The target is a DUF4430 domain-containing protein from a Pseudomonadota bacterium, possibly a single domain of a longer chain. Its binding site spanned several strands bearing aromatic and aliphatic side chains, bordered by loops and short helical segments. The binder was a 65-residue miniprotein with two helices.

Target sequence: MPKFTHLTLAVLSTLGLSLSLTLPASAATLKIEDPCGGKPWLNVVVPHDEGLSAGAVTVSELEKNKIAFEGSEYGIVSIKNTVTSTEAMEILGPNEMRAYGWCYSFNGVEPNVYASDIQVDTPNDAIVWYFGFAHYKNGEWISMCEPTRLNKPAYICSK

Starting binder: MEDVELTDEEVQEILDKLKEFFDKYGGGKGTLLVPILEYLYEKADLSDDQKEEVMKLYRKIKKDQ

In silico complex, binder last:
Amino acid sequence: MPKFTHLTLAVLSTLGLSLSLTLPASAATLKIEDPCGGKPWLNVVVPHDEGLSAGAVTVSELEKNKIAFEGSEYGIVSIKNTVTSTEAMEILGPNEMRAYGWCYSFNGVEPNVYASDIQVDTPNDAIVWYFGFAHYKNGEWISMCEPTRLNKPAYICSK
Amino acid sequence: MEDVELTDEEVQEILDKLKEFFDKYGGGKGTLLVPILEYLYEKADLSDDQKEEVMKLYRKIKKDQ
Repeated sequence: MPKFTHLTLAVLSTLGLSLSLTLPASAATLKIEDPCGGKPWLNVVVPHDEGLSAGAVTVSELEKNKIAFEGSEYGIVSIKNTVTSTEAMEILGPNEMRAYGWCYSFNGVEPNVYASDIQVDTPNDAIVWYFGFAHYKNGEWISMCEPTRLNKPAYICSK
Repeated sequence: MEDVELTDEEVQEILDKLKEFFDKYGGGKGTLLVPILEYLYEKADLSDDQKEEVMKLYRKIKKDQ
């Protein structure tokens, strides 16, 4: 069901107007970003009224599109054989490392809950999966979920 | 992948920081910890207590699945 967050209608007179008019249809979406900044690996319209979590929608669409993955509705570990396990750790020096993996955002926000804990309920809902990293240095987390499509780290984005 | 020789104290500090990360960022970002946990379990010389700490966090990240 599309969101109608817009002006309702002080402009209703006359003509009921061409303005009252047609609002753009909205759709719930799932995007999977290329880790290195290419075209999205998947960018599709998804159901929003079937009681499915963001994780469930993601798994369903990966299976439907025959995209290899590891993980479940809680979260995704690998898509299209992106590195996992010890190979997904980059040692940068003494007490400094990056851990790479898939992160997600929901409606432009990076949630602190499993993807299975968020429901896709409205036609404006947007799920985005992107490859990223957490950066540990000298006992502190410098950052987490930094997108590799923007940083293009050689550890991930070299041939 | 480069192997790193870690002292027992360095291992414990990393484990404590991983727990803090999970407490703050929960299941939403917890899968980023998996490479580190697997690296420690495979490459570090963990005590039995440290192995259990790793496995407890690993199960939490996977929502006990």

All structures and effects reported here came from a structural model and remain plausible but untested predictions. Each mutant was compared with the baseline, the best design up to that point. Residues numbered up to 65 belong to the binder, and those from 70 upward to the target.

The first mutant combined M1I, L32M and K63Y. The terminal M1 had rested on T86, E87 and M89; L32, in the first helix, on G101, C103, A134 and C145; and K63, in the second, had touched Y74 and Y114, hydrogen-bonded to S116 and paired with D117. The combination was predicted to weaken binding. I1 shifted to M89 and E90, M32 added Y100 and F133, and Y63 only grazed Y74. No single substitution could be blamed.

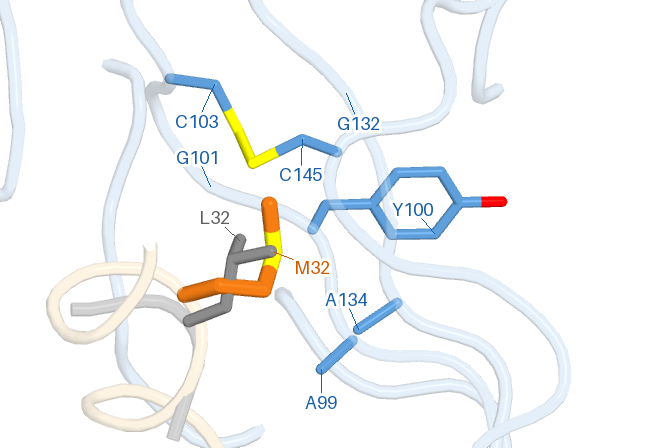
L32M near target G101, C103, A134 and C145, with the old side chain gray, the new one orange and target residues blue. Each close-up shows one of several predicted models, with close polar atoms joined by dashes; the text follows the consensus of the predictions, so the two can differ.

V34I enlarged a first-helix residue that had no stable contact with the target. It was predicted to strengthen binding and became the baseline. I34 just brushed V77; the added methylene may have improved local hydrophobic packing, although so light a contact explained little.

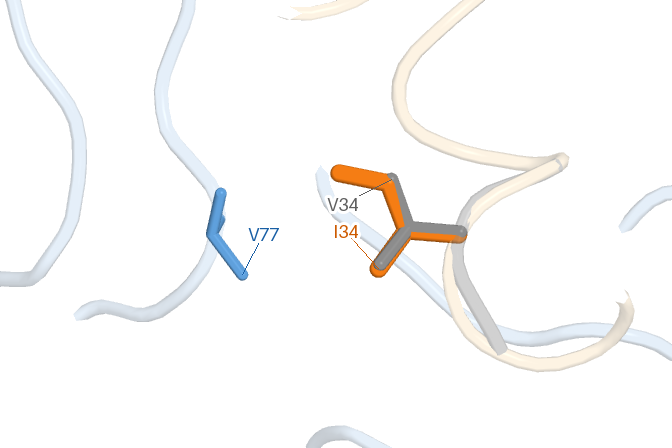
V34I beside target V77.

L6Y, K43R and Q65F were tested together. L6, in the opening loop, had grazed P94, K43 in the first helix had no steady partner, and the terminal Q65 had hydrogen-bonded to S72. Predicted binding was essentially unchanged, and the baseline stood. F65 settled against Y74, G75 and Y114, while Y6 and R43 found no lasting partners. Losses elsewhere, including the K29 hydrogen bond to the E110 backbone, may have offset the aromatic packing.

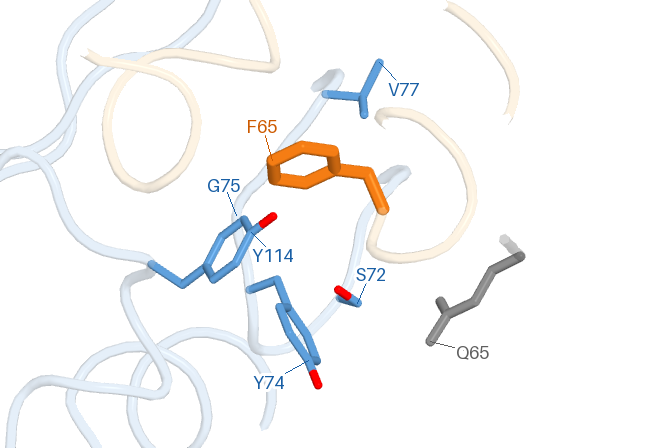
Q65F with target S72, Y74, G75 and Y114, the old binder superposed on the new pose.

G28D placed a side chain on a first-helix glycine whose backbone hydrogen-bonded to those of N112 and V113. This was predicted to weaken binding severely. D28 pressed against V113 and Y114, and the glycine's hydrogen bonds were gone. Such close approach of two backbones probably left no room for a side chain.

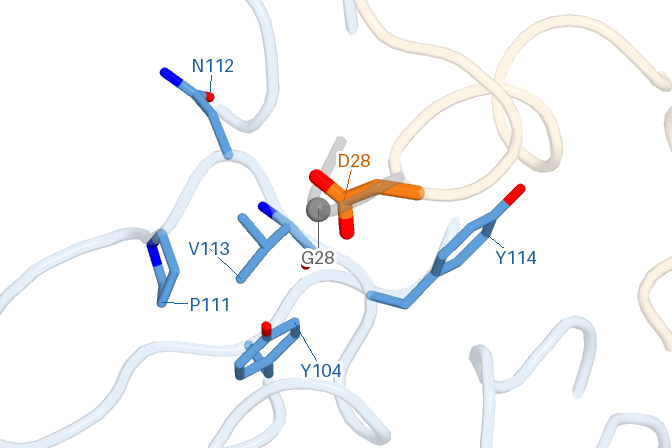
G28D against target N112, V113 and Y114.

E38Q neutralized a first-helix glutamate that lay against S85 and hydrogen-bonded to it. The model predicted little effect on binding. Q38 kept both interactions, suggesting that the serine hydroxyl was served as well by an amide as by a carboxylate.

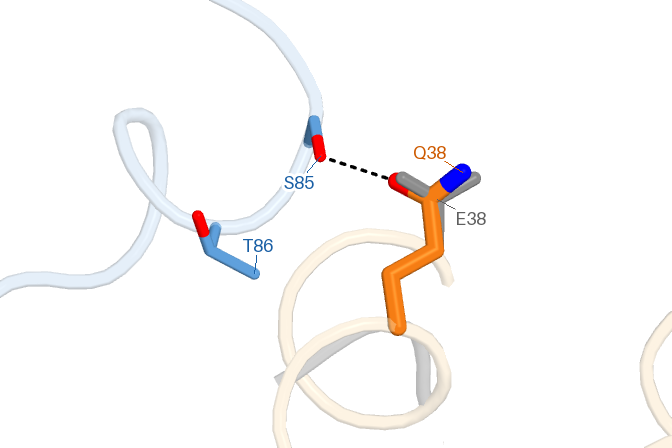
E38Q near target S85 and T86.

K63V replaced the lysine that engaged Y114, S116 and D117. Predicted binding stayed about level, and the substitution was not kept. V63 lay against V77 instead, so the salt bridge appeared dispensable, perhaps because it was solvent-exposed or because nonpolar contact compensated.

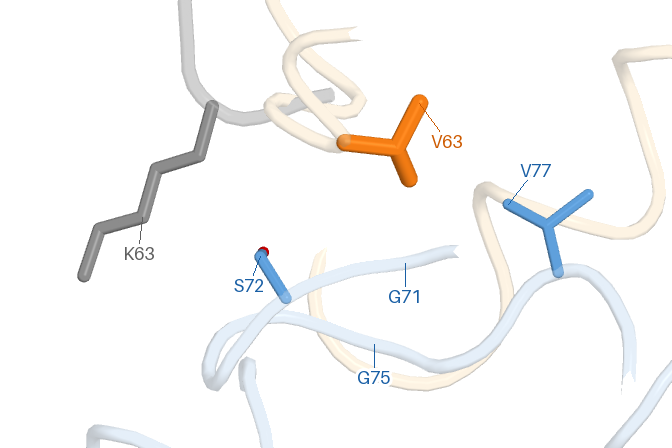
K63V near target S72 and V77, the old binder superposed on the new pose.

In the second helix, I61M altered a residue that only skimmed Y74 and Y114. A large loss of binding was predicted. M61 still brushed Y114, and the small contact changes did not explain the result. The branched isoleucine may have supported the binder's own fold.

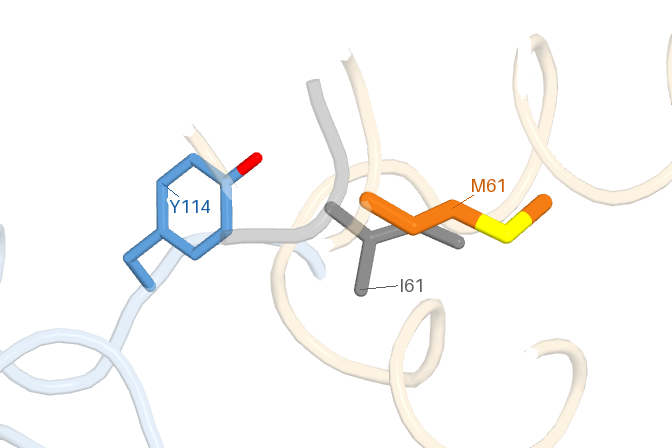
I61M beside target Y114.

P35E exchanged a first-helix proline seated on A88 and A99. The substitution was predicted to diminish binding sharply. E35 made only glancing contacts, including V77, A88 and Y100, and the hydrogen bonds from K17 to G139 and W141 and from G28 to V113 disappeared. A flexible, charged side chain probably suited this small nonpolar surface poorly.

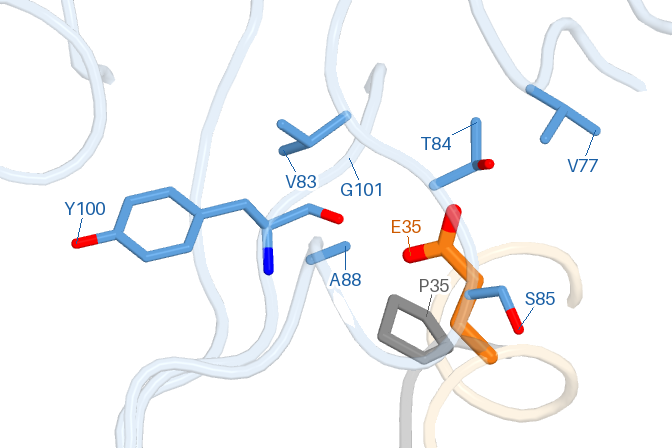
P35E among target V77, S85, A88 and Y100.

P35V put valine at the same site over A88 and A99. It was predicted to weaken binding. V35 retained both alanines and added M89, yet I14 and K17 lost contacts farther away. Hydrophobicity alone seemed insufficient; proline's ring may also have shaped the helix to fit the target.

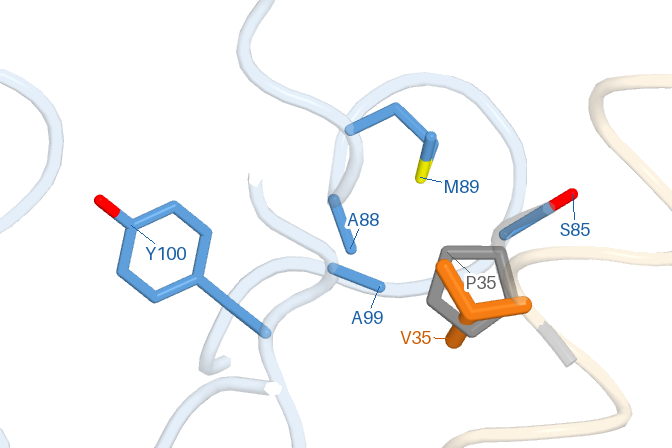
P35V with target A88, M89 and A99.

F22V shrank a first-helix phenylalanine that lightly touched Y114. The prediction was for diminished binding. V22 had no stable target contact, and K29 left M144. Since the ring had offered the target so little, its role may have been to brace the binder.

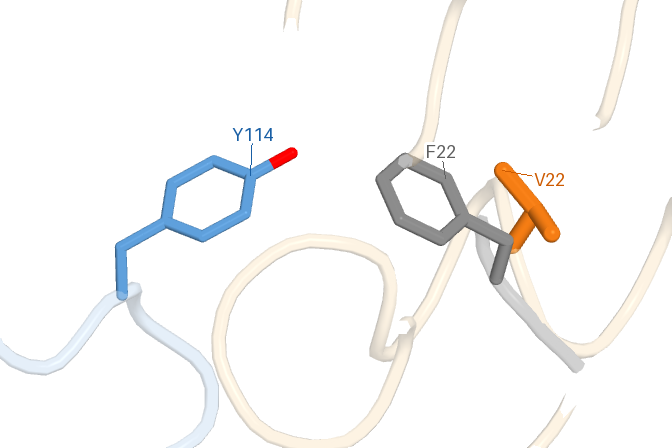
F22V near target Y114.

K62M removed the charge from a second-helix lysine lying on Y74. Binding was predicted to remain much the same. M62 rested on V77, apparently trading one modest contact for another.

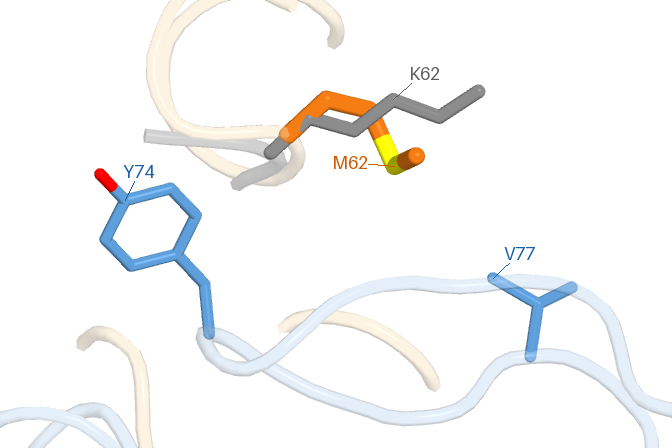
K62M with target Y74 and V77.

Another mutant joined K29L, E42S and K60D. In the first helix, K29 had hydrogen-bonded to N112 and the backbones of E110 and P111 while lying along M144 and C145, and E42 had touched T86. In the second, the K60 backbone had bonded to Y114. Together they were predicted to diminish binding. L29 kept only C145, S42 scarcely reached T86, and D60 preserved the backbone bond. Loss of the lysine's hydrogen-bond network was a plausible cause, though it was not isolated.

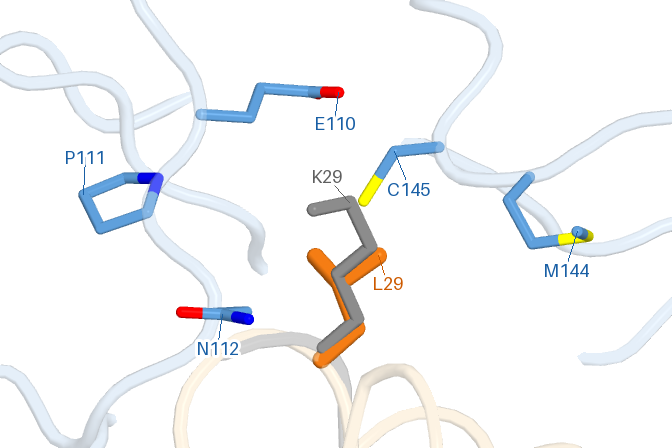
K29L with target E110, P111, N112, M144 and C145.

P35H introduced an imidazole in place of the proline on A88 and A99. Weaker binding was predicted. H35 contacted T84, S85 and A88 and hydrogen-bonded to the S85 backbone, but K29 lost its bonds to E110 and P111. As with glutamate and valine, replacing proline disturbed distant contacts, consistent with a role in positioning the helix.

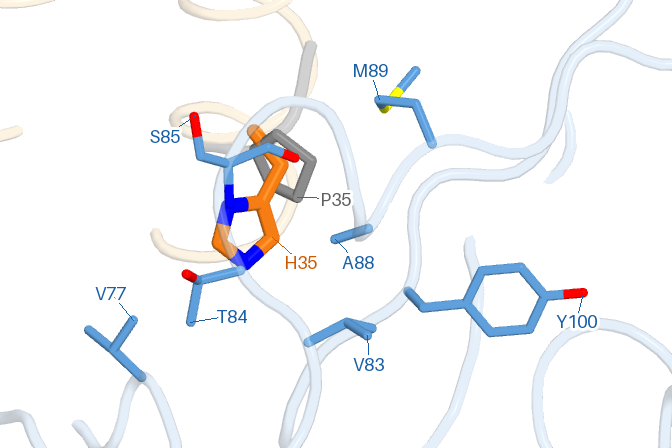
P35H near target T84, S85 and A88.

Y39F deleted the hydroxyl of a first-helix tyrosine spanning T86, M89 and I91. No appreciable change in binding was predicted. F39 retained only M89, suggesting that ring contact with the methionine mattered more than the hydroxyl.

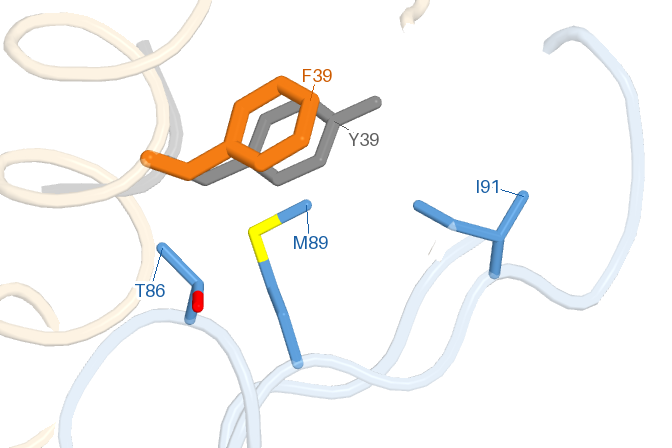
Y39F with target T86, M89 and I91.

E2I, D3E and K63P altered both ends of the binder. E2 had grazed I91, D3 had no steady partner, and K63 had engaged Y114, S116 and D117. The set was predicted to weaken binding. I2 brushed I91 and L92, E3 remained free, and P63 lay on Y74. Because valine had been tolerated at 63, helix distortion by proline was a likelier cause than the lost salt bridge, although the other substitutions could have contributed.

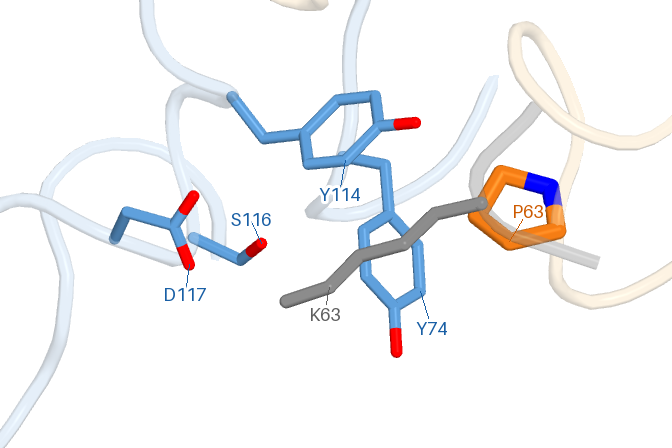
K63P with target Y74, Y114, S116 and D117.

F21L, K24P and Q65D came as a group. In the first helix, F21 had covered W141 and M144 and K24 had skimmed N112; Q65 had bonded to S72. This mutant was predicted to diminish binding greatly. L21 held only M144, P24 and D65 had no stable contacts, and K17 lost Y136 and its bond to G139. Lost aromatic packing and a proline within the helix were both credible, inseparable causes.

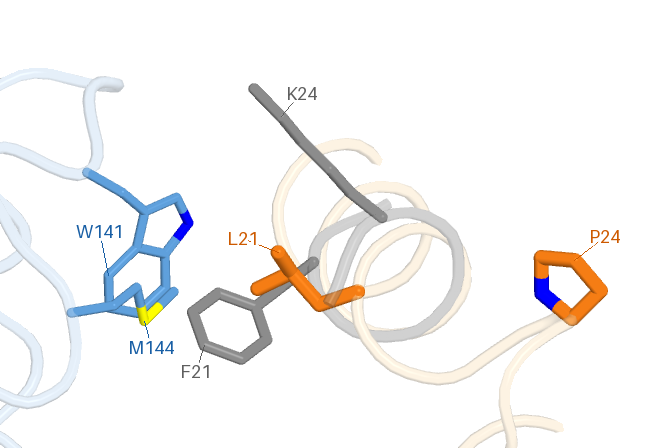
F21L and K24P near target W141 and M144.

K62E reversed the charge of the lysine on Y74. Predicted binding hardly moved. E62 only grazed the tyrosine, again suggesting that the lysine had contributed little.

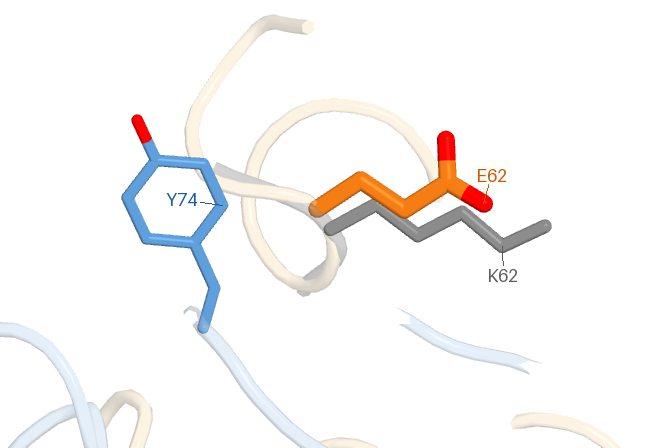
K62E beside target Y74.

L6Y, K62R and Q65F replaced the residues that had grazed P94, rested on Y74 and bonded to S72, respectively. The combination was predicted to boost binding and became the baseline. Y6 lay against P94, R62 formed a salt bridge with E70, and F65 nestled against Y74, G75 and Y114. L6Y and Q65F had brought no gain alongside K43R, which pointed to the long reach of R62 toward E70, though arginine was never tested there alone.

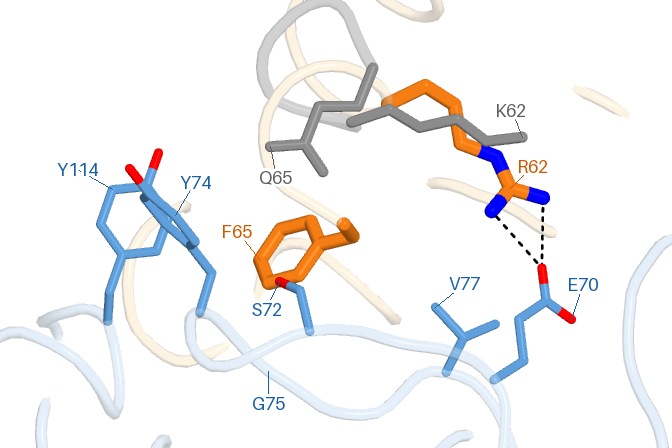
Q65F and K62R with target E70, Y74, G75 and Y114, the old binder superposed on the new pose.

The best design overall carried L6Y, V34I, K62R and Q65F. It was predicted to bind far more strongly than the starting binder, with a confidently modelled interface.

Final binder: MEDVEYTDEEVQEILDKLKEFFDKYGGGKGTLLIPILEYLYEKADLSDDQKEEVMKLYRKIRKDF

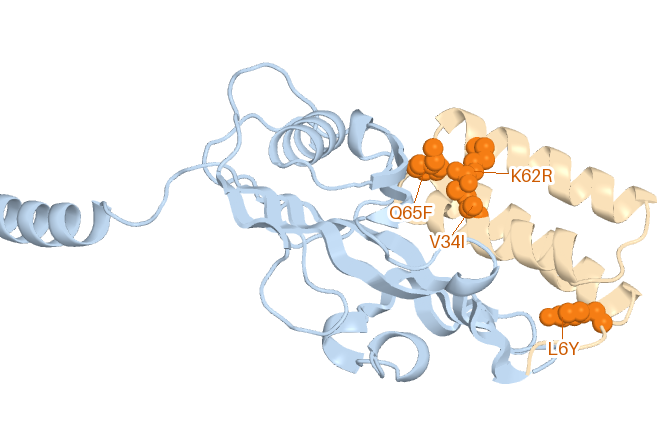
The final complex, with the target pale blue, the binder pale orange and side chains that differ from the start as orange spheres.

The predictions favored a binder anchored by its first helix. Glycine at 28 allowed backbone pairing with N112 and V113, and proline at 35 suited the surface around A88. Less directly, they supported lysine at 29 for the P111–N112 loop and an aromatic ring at 21 for W141 and M144. Hydrophobic I14, L18, L32 and I36 covered the strands, and K17 bonded to G139 and W141, though none was varied alone. Position 38 accepted either acid or amide, and 39 either tyrosine or phenylalanine.

At the edges, the model preferred isoleucine at 34 and, in combination, aromatics at 6 and 65 with arginine at 62 facing E70. It disfavored aspartate at 28, every tested replacement of P35, and the mutants that put new prolines into helices. It also argued against shrinking F22 or exchanging I61, which mattered despite scarcely touching the target.